User: The target is the C-terminal treble-clef zinc-finger domain of an elongation factor G-binding protein from Candidatus Saccharibacteria: MKTLNQNSFDTLLQDAGIKSRLRKDLKFVASTAHLIDSWNEYELLCIADRTNDKGVLLLQPASTLFVAPYELSRTIVDSKTGRQRAIICDFCYTWQPGSNAASITFTHPDDKRHIRFLCCGDLKCSQHVRTITSASIVSRSQLRENLSNEDRVERLKMKITELIDHIGARSTTS

The starting design is a 63-residue minibinder: MEKIFYKVFDENGILLSKDSAPDLLEAMQEVLDYFEEELGRYIDDMEVKKIGGRYYFYIELEQ

Computed backbone of the complex, before any changes:
């Protein structure tokens, strides 16, 4: 993947149909450019606005890059107890405590239908499947399966492919 | 369409629960909800194995 700067990042978002108001709220930083250069380590990467409540996902389950705007809500509570609810991430299957649980919303571009998933609040699914997330964040919330990290990465790729199809995410020129 | 079946055991091999779900993701979430929300018992650790088309959860409950 080519190195991105602010101008090429803005062009990437324009080509994917991301609206001007959202593009203005997103900033490309050098540390993000470095992470993007290692595409084989990322199936899902978020670039968030200053509030961390909205942004774009860069989705690359194979060789093609897709971009989707999202909105994020971190208030997931059990209606009976009012306690923040632990969840299993719909993308990476990581067990997330209530403090790192989120609901992510996409708006389908064709019919404007809202589509919601439960996800890791940090959206670091690619790191979680590779066991490189801090033990203090996931050590007690991690669900163990009889799967290698490679198998978990492949499942993440499959879930991201299903996500792309379900939400109508748009590809960019590669 | 076709449900999956699962059993939940504690760390000593005692059967705690069994049920069915539309898929593994839903089964995992159901196990969390049942123990942590309905029973009010936090799960410290959870392991899942698939054997012979069935799923087996092995959990450690917080005292």
């Amino acid at each position: 993947m080519k190195t991105l700067n602010q101008n090429s990042f803005d062009t990437l978002l324009q080509d994917a149909g991301i609206k001007s108001r959202l593009r203005k709220d997103l900033k490309f930083v050098a540390s993000t450019a470095h992470l993007i250069d290692s595409w084989n380590e990322y199936e899902l990467l978020c670039i968030a606005d200053r509030t961390n409540d909205k942004g774009v996902l860069l989705l690359q389950p194979a060789s093609t890059l897709f971009v989707a705007p999202y909105e994020l809500s971190r208030t997931i509570v059990d209606s009976k107890t009012g306690r923040q609810r632990a969840i299993i991430c719909d993308f990476c299957y990581t067990w997330q405590p209530g403090s790192n649980a989120a609901s992510i919303t996409f708006t389908h571009p064709d019919d404007k239908r809202h589509i919601r998933f439960l996800c890791c609040g940090d959206l670091k699914c690619s790191q979680h499947v590779r066991t490189i997330t801090s033990a203090s964040i996931v050590s007690r919330s991690q669900l163990r399966e009889n799967l290698s990290n490679e198998d978990r990465v492949e499942r993440l790729k499959m879930k991201i492919t299903e996500l792309i199809d379900h939400i109508g995410a748009r590809s960019t020129t590669s | 369409m076709e449900k999956i079946f699962y059993k939940v055991f504690d760390e000593n091999g005692i059967l705690l629960s069994k049920d069915s779900a539309p898929d593994l993701l839903e089964a995992m979430q159901e196990v969390l909800d049942y123990f942590e929300e309905e029973l009010g018992r936090y799960i410290d650790d959870m392991e899942v194995k698939k054997i012979g088309g069935r799923y087996y959860f092995y959990i450690e409950l917080e005292q």

How does it sit?

Model: Along the binder's first helix, Leu25, Met28 and Leu32 cover a hydrophobic target patch around Ile88, Tyr93 and Trp95. The binder's third strand forms backbone hydrogen bonds with target Arg144. All structures and binding outcomes here are computed predictions, not laboratory measurements.

User: What does L24M/L32Y do? Binder Leu24 grazes target Glu145 and Arg155, while Leu32 rests on target Ile87, Ile88 and Trp95.

Model: This mutant is predicted to bind far more weakly, with no reliable placement. Tyrosine may crowd the patch, but either change could be responsible.

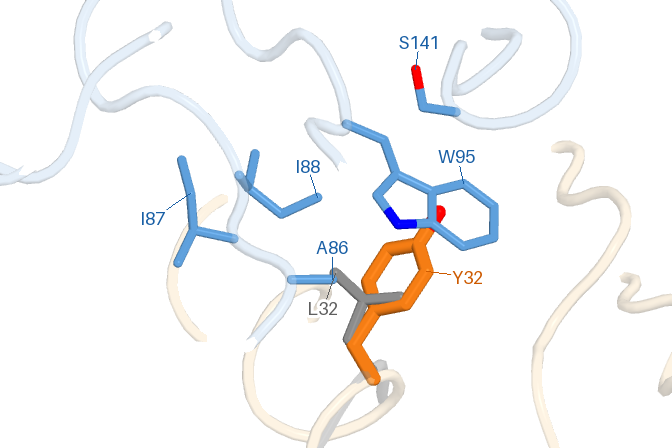
L32Y overlaid on the earlier pose, with the old side chain gray, the new one orange and target residues, including Ile88 and Trp95, blue. Here and below, any dashes link polar atoms that lie close in one sampled model; the text follows the consensus of the predictions, so the two can differ.

User: And L24A alone, shortening the leucine that brushes target Glu145 and Arg155?

Model: Predicted affinity decreases sharply, and the pose becomes uncertain. Such light contacts hardly explain that, so the leucine may support the binder's own fold.

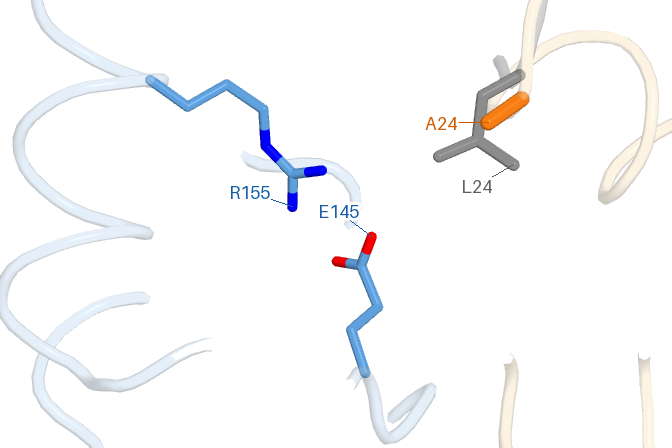
L24A overlaid on the earlier pose, near target Glu145 and Arg155.

User: What about L24V/I43M? It changes that same leucine and binder Ile43, a loop residue against target Trp95.

Model: It underperforms badly in silico, leaving the starting design as the baseline. No clear binding mode emerges. Valine suits helices less well than leucine, though its effect cannot be separated from the methionine's.

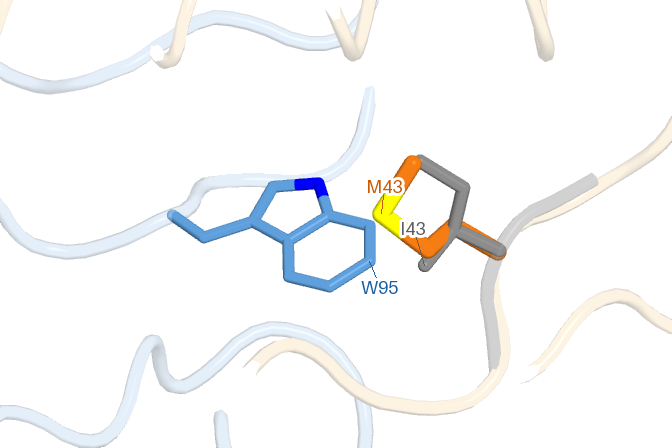
I43M overlaid on the earlier pose, beside target Trp95.

User: How does G40D/D45S fare? The binder's loop residue Gly40 has no steady contact, and Asp45, on the third strand, forms a salt bridge with target Arg144.

Model: The modelled interface improves, and this mutant becomes the baseline. Asp40 gains a salt bridge with target Arg83, while Ser45 gives up the old bridge and lies against target Gln142. The new charge pair may anchor the loop, but neither change is tested alone.

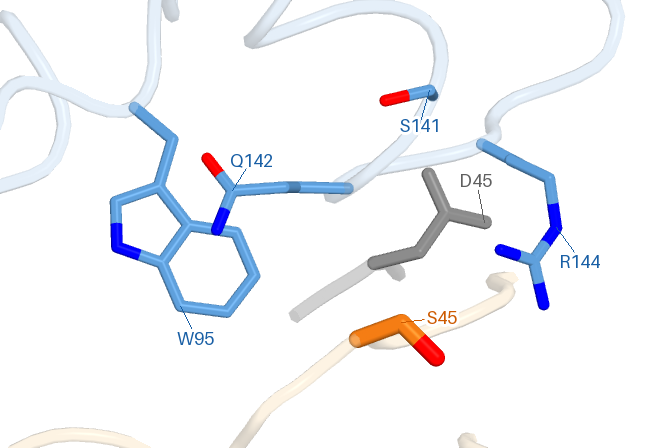
D45S with target Trp95, Gln142 and Arg144.

User: Binder Met28 nestles among target Ile88, Tyr93, Leu143 and Glu145. What happens with M28E?

Model: It is predicted to bind much worse and cannot be placed with confidence. Burying a negative charge in a mostly hydrophobic pocket, beside another glutamate, is probably costly.

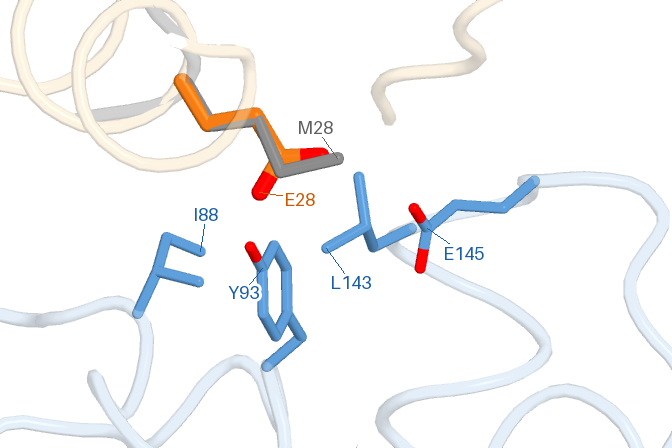
M28E overlaid on the earlier pose, among target Ile88, Tyr93, Leu143 and Glu145.

User: And Q29L? In the baseline, this helix glutamine hydrogen-bonds to the backbone of target Ile88.

Model: The modelled interface deteriorates severely, leaving no dependable pose. Leucine's side chain cannot make that hydrogen bond, which likely helps hold the helix in register.

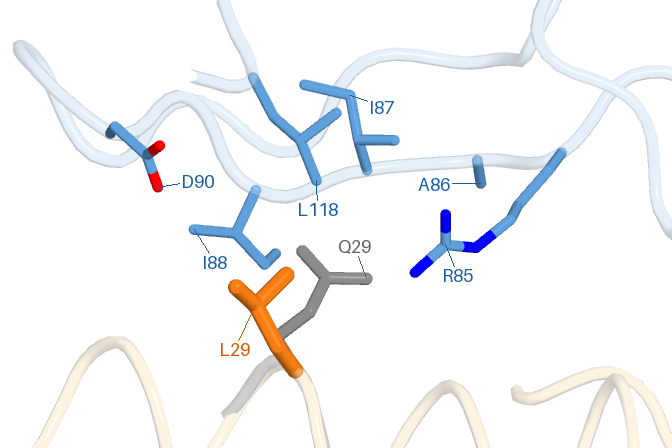
Q29L overlaid on the earlier pose, near target Ala86, Ile87 and Ile88.

User: What about M28L/D33F? Binder Met28 fills its pocket, and Asp33, on the same helix, forms a salt bridge with target Arg85.

Model: Predicted affinity is about unchanged, so the baseline stays. Leu28 keeps target Ile88, Tyr93 and Leu143 but loses Glu145, and Phe33 only skims Arg85. Binder Ser45 gains a hydrogen bond to target Arg144. Leucine seems tolerable and the bridge dispensable, although opposing effects could be cancelling.

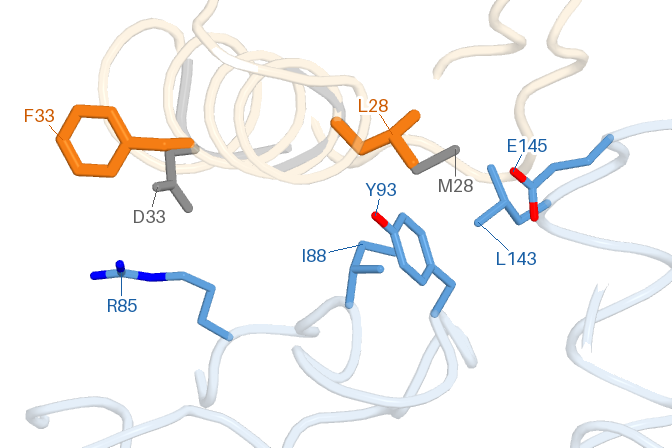
M28L/D33F with target Arg85, Ile88, Tyr93 and Leu143.

User: Binder Leu25 lies against target Ile88, Asp90 and Tyr93. What does L25M do?

Model: The mutant is predicted to bind far more weakly. Methionine touches the same residues, so the contacts do not explain the loss.

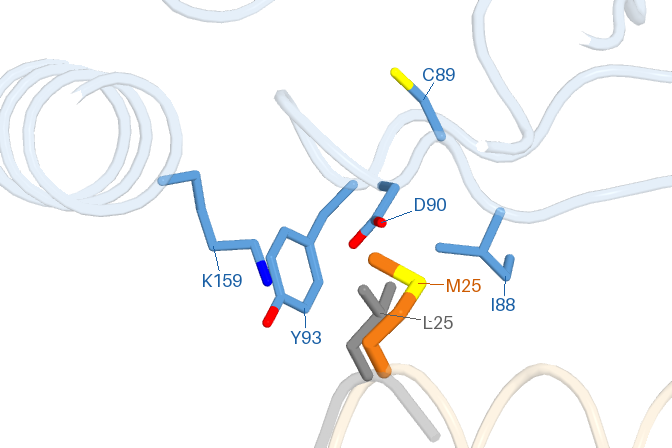
L25M with target Ile88, Asp90 and Tyr93.

User: And M28F/Q29G, replacing both the pocket methionine and the glutamine bonded to target Ile88's backbone?

Model: Predicted affinity decreases steeply, and no trustworthy arrangement appears. Glycine removes the hydrogen-bonding side chain and may loosen the helix, while phenylalanine could add strain in the pocket.

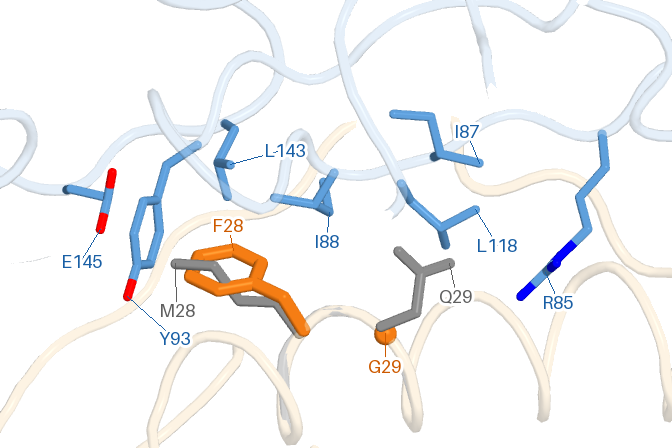
M28F/Q29G overlaid on the earlier pose, near target Ile88, Tyr93 and Leu143.

User: In the baseline, binder Leu32 contacts target Ile88 and Trp95. How does L32W fare?

Model: It underperforms by a wide margin in silico, with its position on the target unresolved. Tryptophan is probably too bulky for the space that leucine occupies.

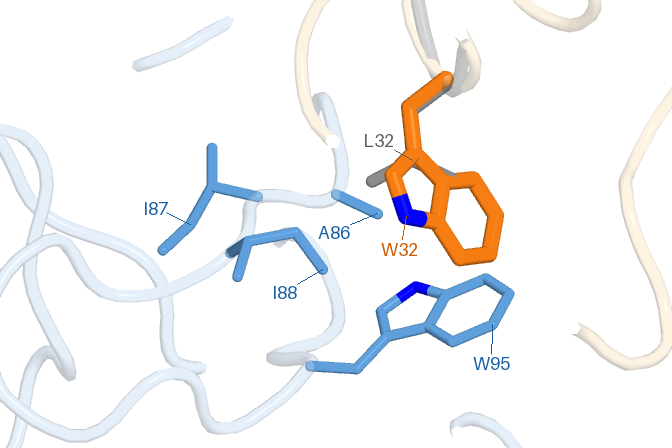
L32W overlaid on the earlier pose, beside target Ile88 and Trp95.

User: What about E37I? This helix glutamate forms a salt bridge with target Arg85 and sits against the similarly charged target Asp78.

Model: This one is predicted to bind more tightly and is carried forward. Ile37 still touches Asp78, and binder Gln29 gains contact with target Ile87. Relieving the repulsion between the acids plausibly outweighs losing the salt bridge.

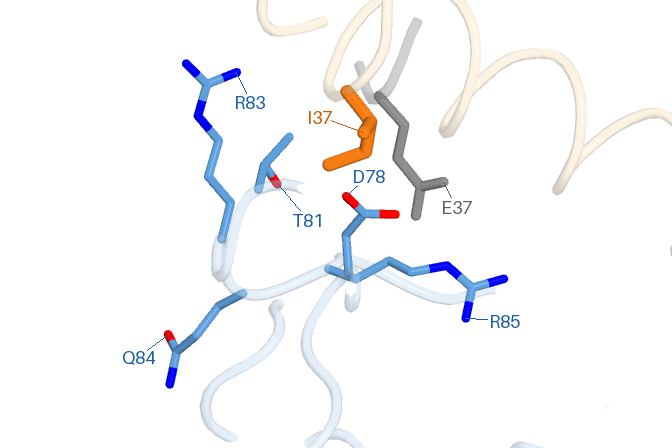
E37I with target Asp78, Arg83 and Arg85.

User: And M28F/I37F? Binder Met28 still occupies its pocket, and Ile37 leans on target Asp78.

Model: The modelled interface deteriorates. Both phenylalanines keep their predecessors' partners, but on the binder's strand, Met46 loses target Trp95 while Val48 gains target Glu145. The added bulk may shift the strand, though which ring matters is unclear.

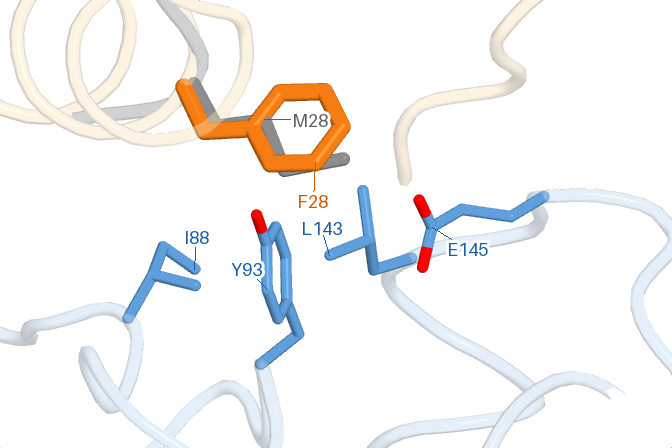
M28F with target Ile88, Tyr93, Leu143 and Glu145.

User: What does L25Y do where the leucine meets target Ile88, Asp90 and Tyr93?

Model: It is predicted to bind worse. Tyr25 keeps those neighbors, reaches target Cys89 and hydrogen-bonds to Ile88's backbone. However, binder Gln29 loses its bond to the backbone of target Ala86, so fitting the ring may disturb the next helical turn.

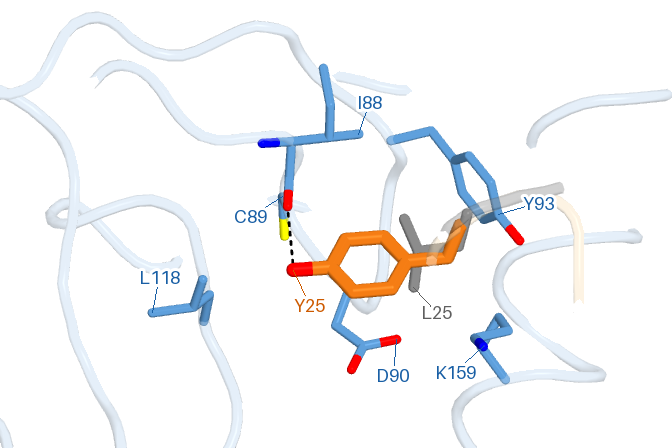
L25Y with target Ile88, Cys89, Asp90 and Tyr93.

User: And L32F, at the leucine now touching target Ile87, Ile88 and Trp95?

Model: Predicted affinity decreases greatly, and the binder finds no convincing placement. Every mutant with an aromatic residue here fares similarly, suggesting a site too tight for rings.

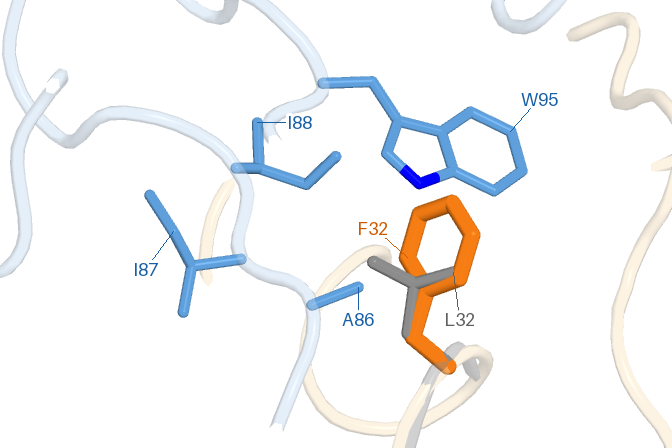
L32F overlaid on the earlier pose, near target Ile87, Ile88 and Trp95.

User: How about L25R, again replacing the leucine beside target Ile88, Asp90 and Tyr93?

Model: It outperforms the baseline in silico and takes its place. Like tyrosine, Arg25 keeps those contacts, adds target Cys89 and bonds to Ile88's backbone, but it also forms a salt bridge with Asp90. Binder Leu24 gains target Tyr93, while Leu32 loses target Ile87. The charge pair probably sets arginine apart, with its long hydrocarbon stem preserving the packing.

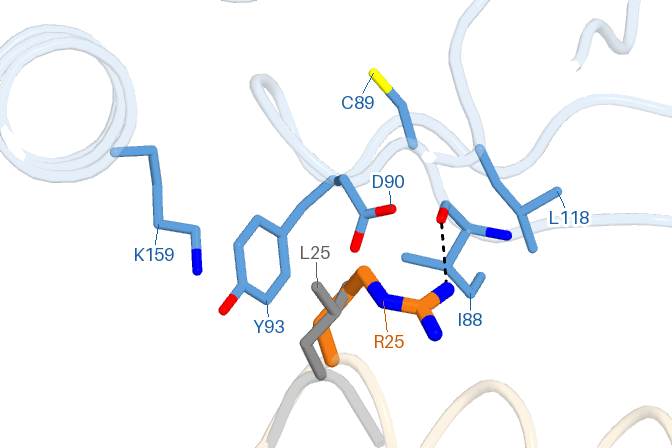
L25R with target Ile88, Cys89, Asp90 and Tyr93.

User: What about D23H/R25L? The binder's loop residue Asp23 just reaches target Lys159, and Arg25 holds target Asp90 and Ile88's backbone.

Model: The mutant is predicted to bind much more weakly. His23 has no steady partner, Leu25 lacks the salt bridge, hydrogen bond and Cys89 contact, and binder Leu24 loses target Tyr93. Removing arginine likely accounts for some of this, though His23 may contribute.

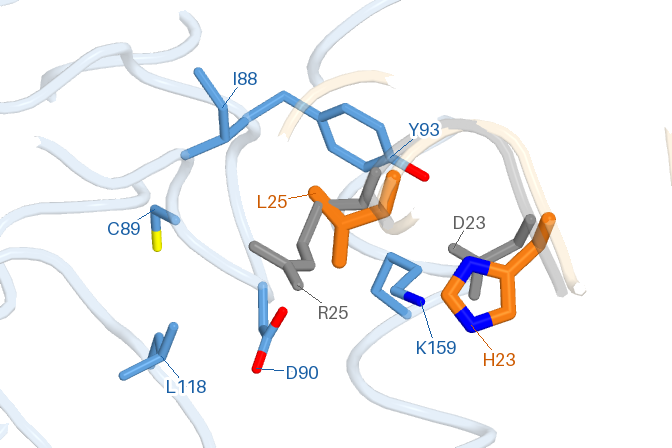
D23H/R25L with target Ile88, Asp90, Tyr93 and Lys159.

User: And M28W, in the pocket lined by target Ile88, Tyr93, Leu143 and Glu145?

Model: The modelled interface deteriorates drastically, with no well-defined pose. The pocket probably cannot fit a rigid double ring where it accepts flexible methionine.

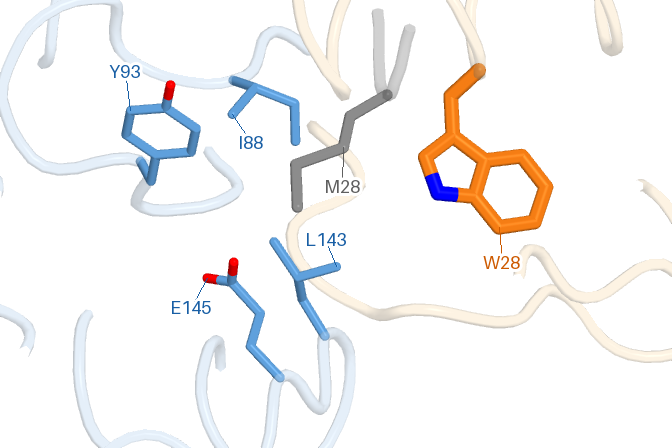
M28W overlaid on the earlier pose, among target Ile88, Tyr93, Leu143 and Glu145.

User: What does Q29F/L32V do? Binder Gln29 bonds to the backbone of target Ala86 and Ile88 and touches Ile87, while Leu32 contacts target Ala86, Ile88 and Trp95.

Model: It is predicted to bind far worse, and its placement is uncertain. Phenylalanine cannot supply glutamine's hydrogen bonds, and valine may underfill the leucine's site. Their separate effects are unknown.

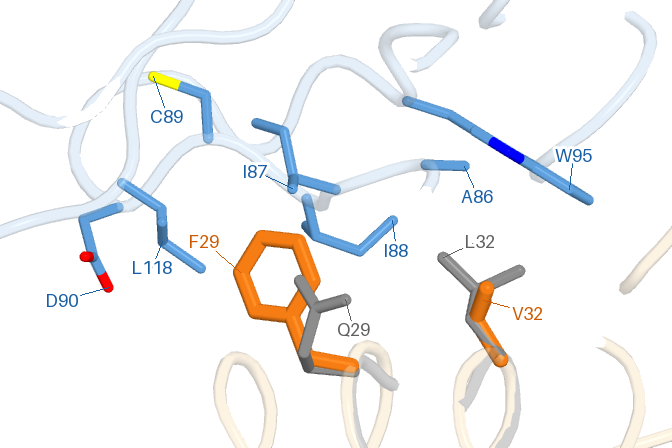
Q29F/L32V overlaid on the earlier pose, near target Ala86, Ile87, Ile88 and Trp95.

User: Which design comes out best overall?

Model: The mutant carrying L25R/E37I/G40D/D45S has a confidently modelled interface and is predicted to bind far more tightly than the start. Its sequence is: MEKIFYKVFDENGILLSKDSAPDLREAMQEVLDYFEIELDRYIDSMEVKKIGGRYYFYIELEQ

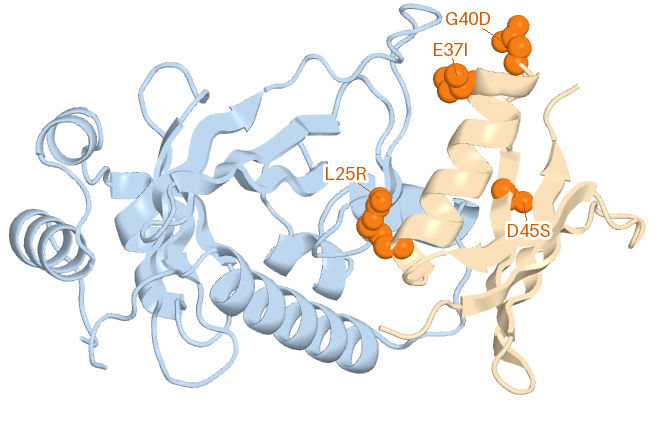
The final complex, with the target pale blue, the binder pale orange and side chains that differ from the start as orange spheres.

User: So what does this target want from a binder?

Model: The predictions favor a helix with medium-sized hydrophobic side chains against target Ile88, Tyr93, Trp95 and Leu143. On the binder, that means methionine, or perhaps leucine, at 28 and leucine at 24 and 32, with Gln29 hydrogen-bonding to the target backbone. Alongside, binder Met46 and Val48 pair with the backbone around target Gln142 and Arg144, though neither position is varied.

Around that core, they favor matching the target's charges: arginine at 25 for Asp90, isoleucine instead of an acid at 37 beside Asp78, and possibly aspartate at 40 for Arg83, which is seen only together with Ser45. They argue against aromatic rings at 25, 28 and 32, methionine at 25, an acid at 28, shortening Leu24, and removing the hydrogen bonds of Gln29.